Designing a minibinder against a Methylosinus head-to-tail stopper

Our target is the head-to-tail stopper from Methylosinus, or possibly one domain of it.

Target sequence: MFAVTTAASERATLDRVLALVGEPCRLERLLPSGETRSVDVQAAVRDYNAVEIGQSNGGLQAGFSKVIMSSTEIDAAGWPDLVTLATQTADDPRIPRRGDRFIVQGRARIVQAAWAAPRIGGELVRIEMTIK

The 78-residue starting binder: NSKNKIISITSRKKTYKGKNYLLAIDPVEDQPEGVYNVAIVDLDSPDPPMQMLTIRADSEEEALKLGEKIGKEFIDSR

The site takes in the target's N-terminal tail, a helix running through Thr13, Val17 and Val21, and a neighboring strand surface around Arg46, Lys66 and Ile68. All the structures and binding effects we discuss are computed, and none is measured. Mutations always refer to the binder, and each mutant is built on, and compared with, the best design so far, which we call the current lead.

1. With T54Y, predicted affinity is much lower. Binder Thr54 lies in the fourth strand, pairing backbone to backbone with target Ala3 and resting against Ala3 and Thr5. The mutant has no reliable docked structure, so we can only infer that a large ring fits poorly beside the tail.

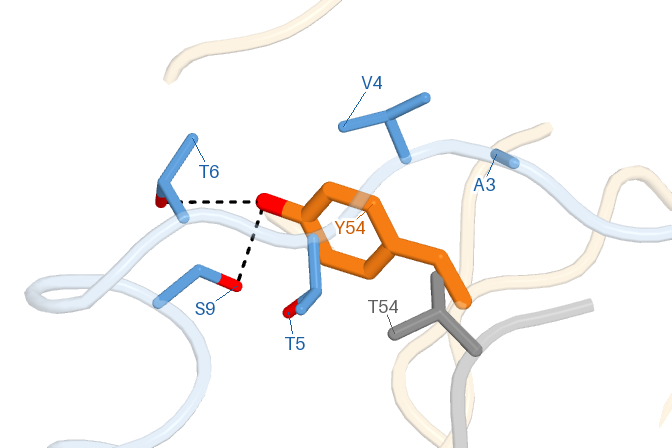
T54Y near target Ala3 and Thr5, with the old side chain gray, the new one orange and target residues blue. In every panel, a dashed line is a polar contact in that particular model; the description keeps to bonds found in a majority of the models.

2. L43F/S45Y/M50G is far less likely to bind, by the model. Binder Met50, in the fourth strand, packs against target Val17 and makes a backbone hydrogen bond to Arg126; glycine keeps neither. In the preceding loop, Tyr45 trades a hydrogen bond with target Glu52 for packing, and Phe43 only grazes target Arg46. Losing the hydrophobic side chain at 50 may matter, but we cannot separate the three.

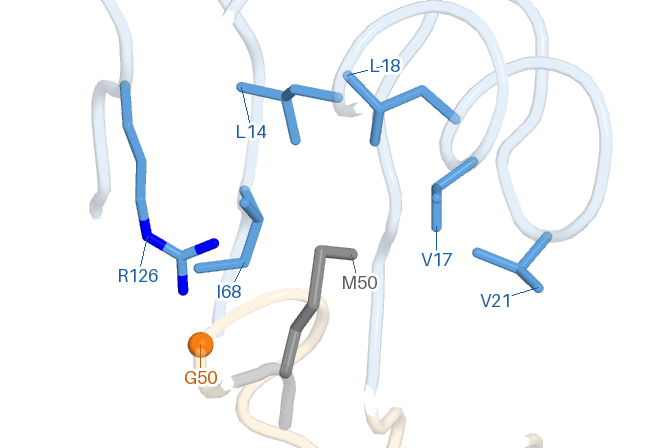
M50G among target residues including Val17, Ile68 and Arg126.

3. D47K/T54V also gives much lower predicted affinity. Valine is about the size of threonine, yet binder Val54 loses the backbone pairing with target Ala3 and the contact with Thr5. Lys47 reverses a loop charge and merely brushes target Arg46, another positive residue. Either mutation could be responsible.

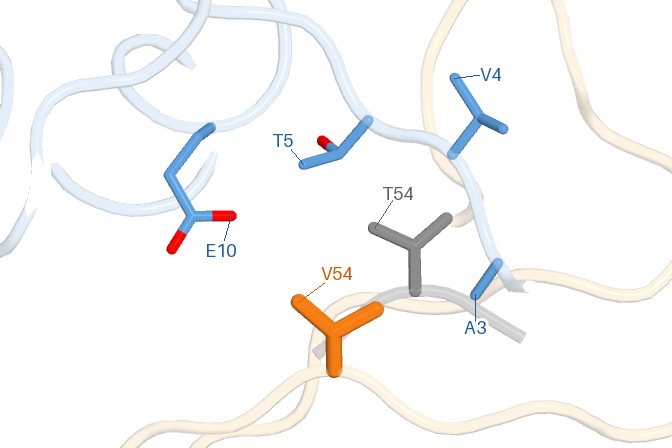
T54V beside target Ala3, Val4, Thr5 and Glu10.

4. N37E makes binding far less likely, by the model. From the third strand, binder Asn37 hydrogen bonds to target Ser9 and Thr13, including the Ser9 backbone. No convincing complex emerges for the mutant. Glutamate is longer, charged and unable to donate a hydrogen bond from its side chain, which probably spoils this network.

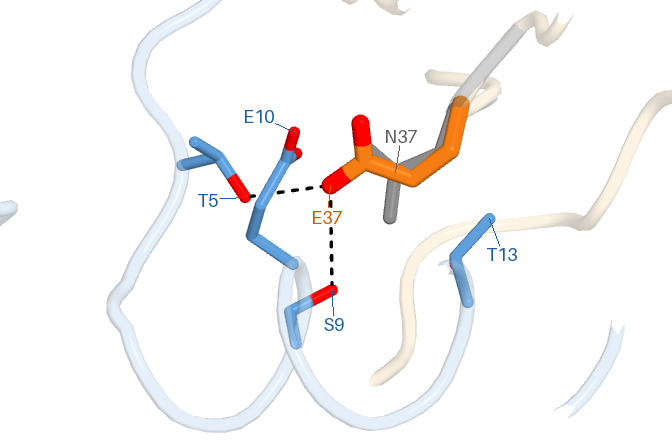
N37E with target Thr5, Ser9, Glu10 and Thr13.

5. For I25V/D44V, predicted affinity is higher, and this becomes the current lead. Binder position 25, in the second strand, has no lasting target contact before or after. In the loop, Val44 lightly touches target Arg46 and Asp47, where aspartate had no stable contact, and binder Leu22 now meets target Leu20. These modest changes do not clearly explain the gain.

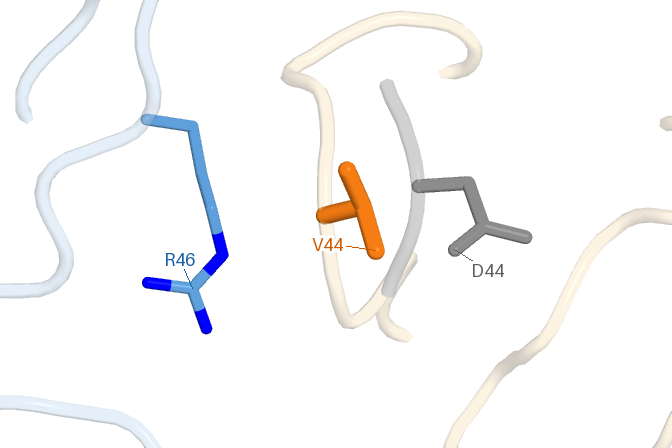
D44V next to target Arg46.

6. Q31M/P46S/M50I is more likely to bind, by the model, and we carry all three forward. Binder Ser46 gives up proline's broad packing, on target residues 46 to 48, Glu52 and Lys66, for a backbone hydrogen bond to Arg46. Proline lacks a backbone NH, so serine may open new options for the loop. Ile50 keeps methionine's contacts with target Val17, Ile68 and Arg126, while Met31 skims target Val4. Binder Asp47 gains a salt bridge to target Lys66, and binder Asn37 a hydrogen bond to target Thr5. The credit belongs to the set.

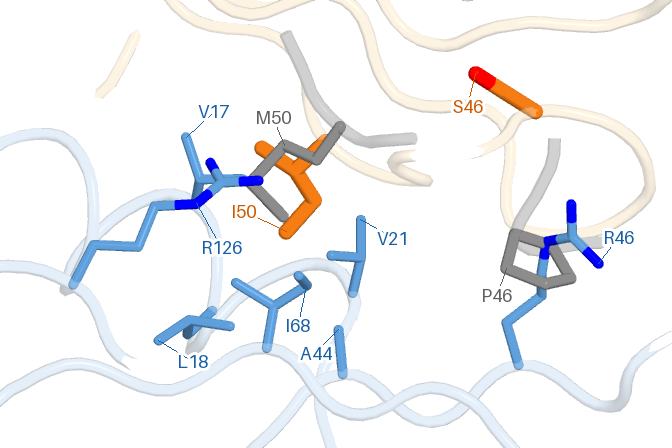
M50I and P46S with target residues including Val17, Arg46, Ile68 and Arg126.

7. Predicted affinity is much lower for P27A/N37D/I50F, which has no dependable binding pose. Binder Pro27 had no regular target contact, but aspartate removes the amide donor at 37, and phenylalanine may crowd the space that Ile50 fills against target Val17 and Ile68. The first idea agrees with N37E, though neither is isolated here.

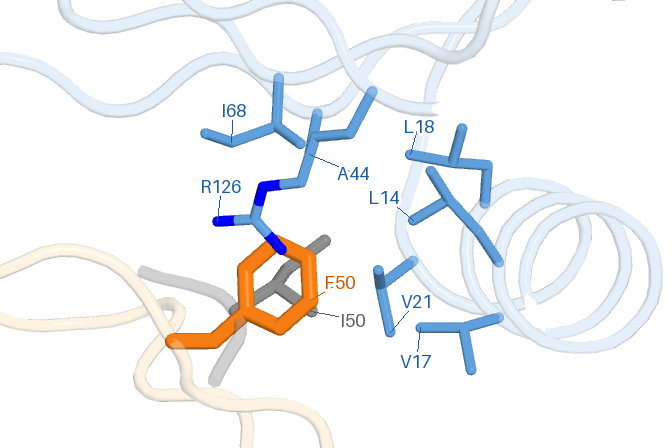
I50F near target Val17, Ile68 and Arg126, with the mutant laid onto the earlier design's pose.

8. M31Q/V44D/S46P is less likely to bind, by the model. It restores three starting residues. Binder Pro46 recovers its broad packing, but the backbone bond to target Arg46 goes, as do the salt bridge to target Lys66 and the light contacts at binder 31 and 44. Wider contact from one residue, then, need not make a better design.

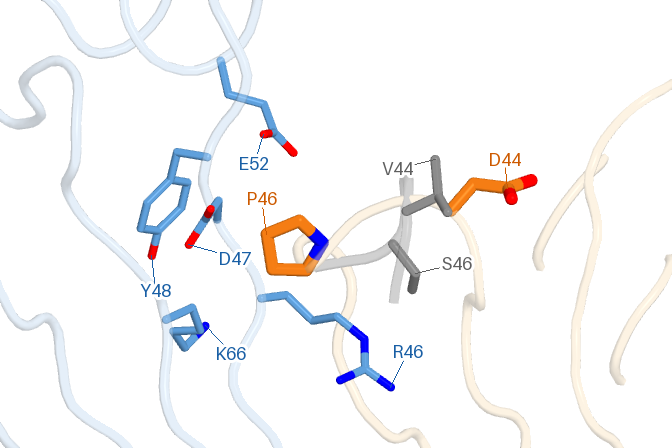
S46P and V44D near target Arg46, Tyr48, Glu52 and Lys66, with the old binder laid onto the new pose.

9. K3I leaves predicted affinity about the same, so we keep the current lead. Neither side chain at this binder loop position holds a contact with the target. The bond from binder Asn37 to target Thr5 disappears, suggesting that this particular bond is dispensable.

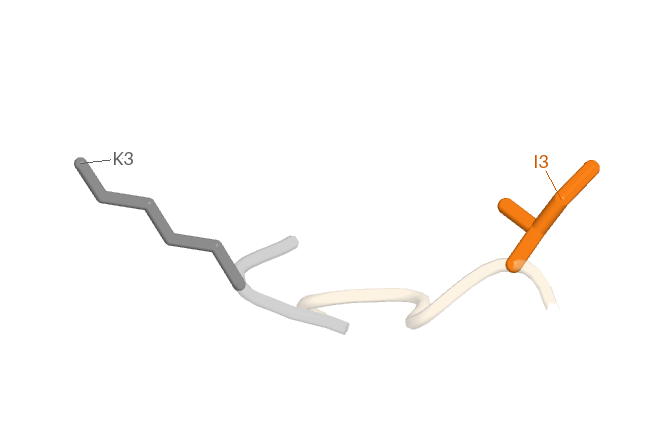
K3I, with the old binder laid onto the new pose and no target residue close enough to draw.

10. P49R lowers predicted affinity. Binder Pro49, at the end of the loop, sits against target Arg46, Lys66 and Ile68, whereas arginine only brushes Ile68. Binder Ser46 also loses its backbone bond to target Arg46. A flexible, positive side chain is plausibly a poor replacement for a rigid ring beside two positive residues.

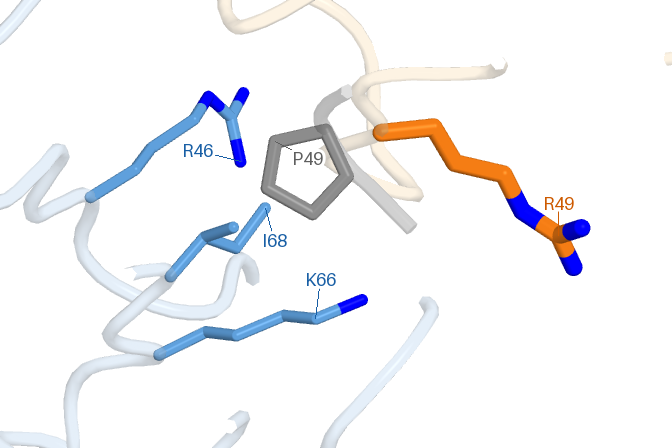
P49R facing target Arg46, Lys66 and Ile68.

11. By the model, V41L/P49M is much less likely to bind. Both residues touch more of the target: Leu41, in the third strand, adds Val17 to Val21, and Met49 adds Ala44. But binder Ile9 leaves target Leu20, and the Ser46 backbone bond is lost again. The extra bulk may shift the binder out of its fit.

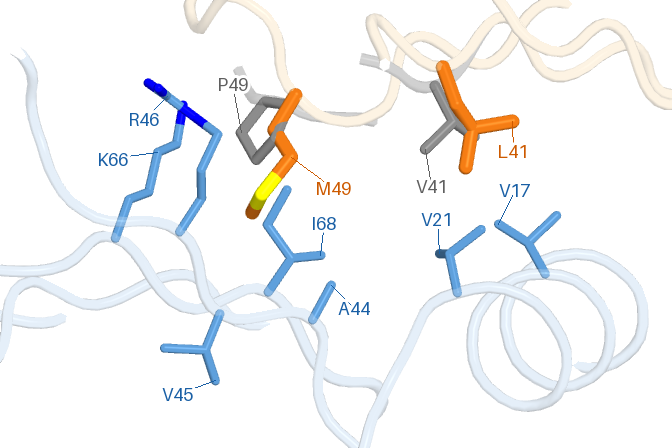
P49M and V41L with target residues including Val17, Val21, Ala44 and Arg46.

12. L43M raises predicted affinity and gives us a new current lead. Leucine in this binder loop only grazes target Val21, Ala44 and Arg46; methionine settles against Val21 and Ala44. Its unbranched, flexible chain probably reaches this hydrophobic patch more easily. Binder Asp47 also gains packing and a hydrogen bond with target Tyr48, and no longer lies close to the like charge of target Glu52.

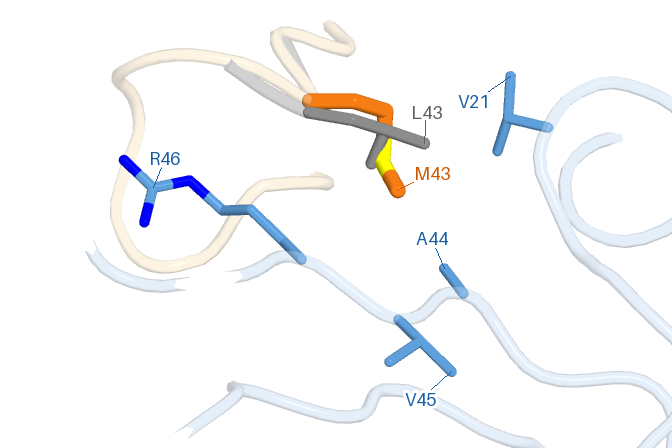
L43M beside target Val21, Ala44, Val45 and Arg46.

13. N37Y yields much lower predicted affinity. The ring packs on target Thr5, Ser9, Glu10 and Thr13 and makes hydrogen bonds of its own, but the bonds to Thr5, Thr13 and the Ser9 backbone are gone. Farther away, binder Met43 loses target Val21 and Ala44. Alongside the acidic replacements, this suggests a need for both asparagine's small size and its amide.

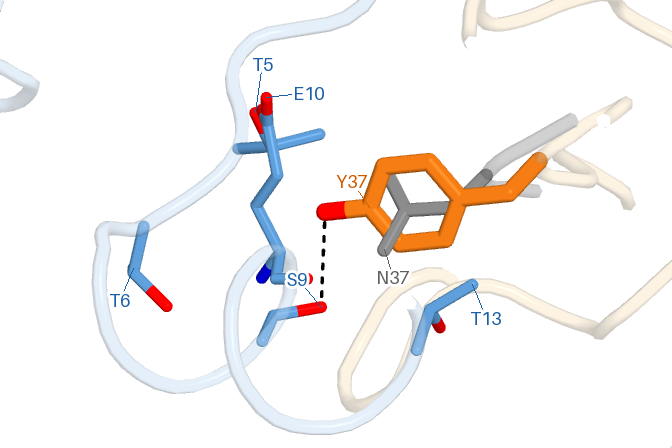
N37Y with target Thr5, Thr6, Ser9, Glu10 and Thr13.

14. The V41M mutant is far less likely to bind, by the model. Methionine still packs on target Val21, but binder Met43 no longer does, and binder Ile9 loses target Leu20. As with leucine here, a larger side chain seems to displace other contacts along the helix.

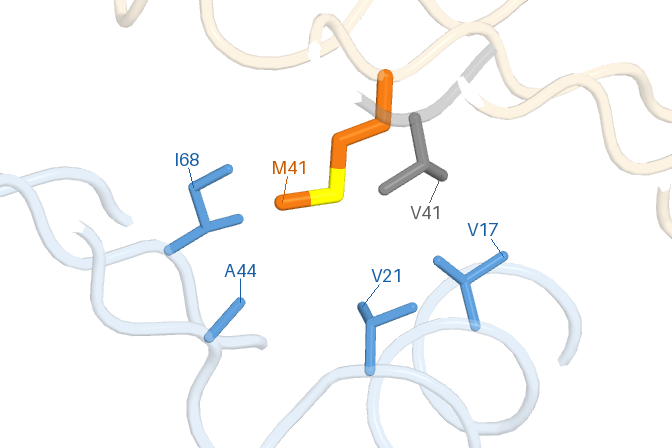
V41M near target Val17, Val21, Ala44 and Ile68.

15. A24Y/P49E/L53W has much lower predicted affinity. Tyr24, in the second strand, packs on target Val17 and Leu20, where alanine hardly reached Val17. Glu49 forms salt bridges with target Arg46 and Lys66 but leaves Ile68, and Trp53 keeps leucine's contact with target Phe2. Meanwhile, binder Ile9 and Met43 lose target Leu20 and Val21, respectively. We cannot single out one mutation, but complementary charges do not rescue the combination.

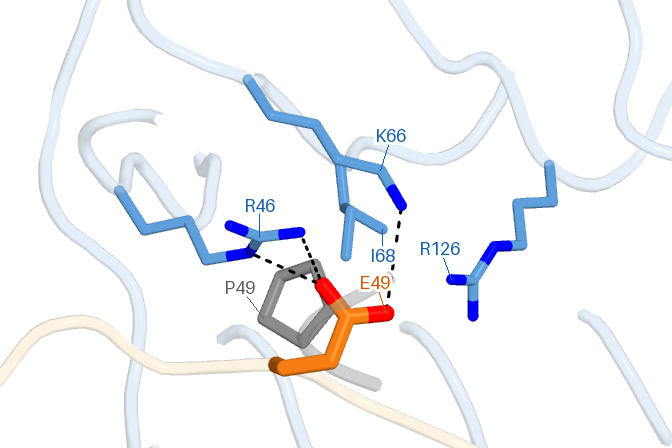
P49E with target Arg46, Lys66, Ile68 and Arg126.

16. I9V/L22Q is much less likely to bind, by the model, and no trustworthy pose is found. Binder Ile9, in a loop, lies against target Arg16 and Leu20, while Leu22, in the second strand, lightly touches target Leu20 and Val21. Shortening one and making the other polar may weaken this hydrophobic edge or disturb the binder's fold.

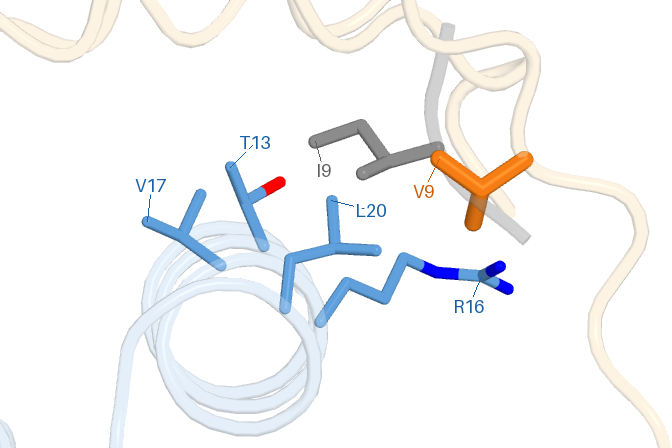
I9V near target Thr13, Arg16, Val17 and Leu20.

The best design overall is therefore mutant 12, which carries I25V/Q31M/L43M/D44V/P46S/M50I. Its predicted affinity is much higher than that of the starting binder, and its interface is modelled with confidence.

Final sequence: NSKNKIISITSRKKTYKGKNYLLAVDPVEDMPEGVYNVAIVDMVSSDPPIQMLTIRADSEEEALKLGEKIGKEFIDSR

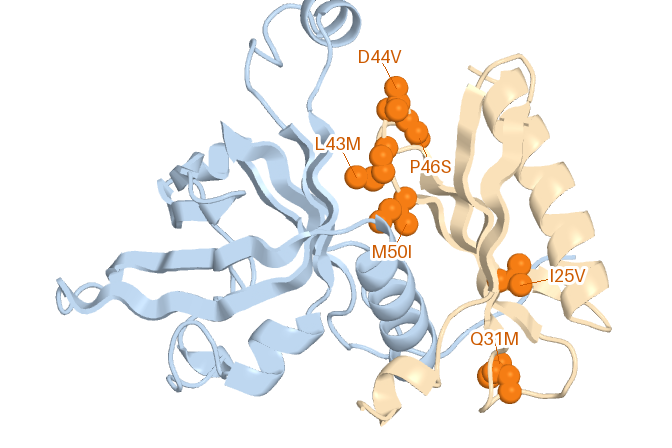
The final complex, with the target pale blue, the binder pale orange and side chains that differ from the start as orange spheres.

So what does this target want? Along its tail, the predictions favor a paired binder strand, with Thr54 against target Ala3, and Leu53 and Ile55 on target Phe2. On its helix, they favor a small amide, Asn37, bonded to target Ser9 and Thr13. Binder Asp26 bridges to target Arg16 and binder Met52 packs against the helix, although neither is varied here.

The hydrophobic surface appears to need well-fitted aliphatic side chains: binder Ile9 on target Leu20, compact Val41 on target Val21, flexible Met43 on target Val21 and Ala44, and Ile50 on target Val17 and Ile68. Around target Arg46, the predictions favor backbone hydrogen bonds from binder residues 44 to 46 and packing from Pro49, with binder Asp47 engaging target Tyr48 and Lys66.

They argue against an acid or large ring at binder position 37, extra bulk at 41 or 54, and arginine at 49. Above all, they disfavor gaining contacts at one residue at the cost of the fit elsewhere.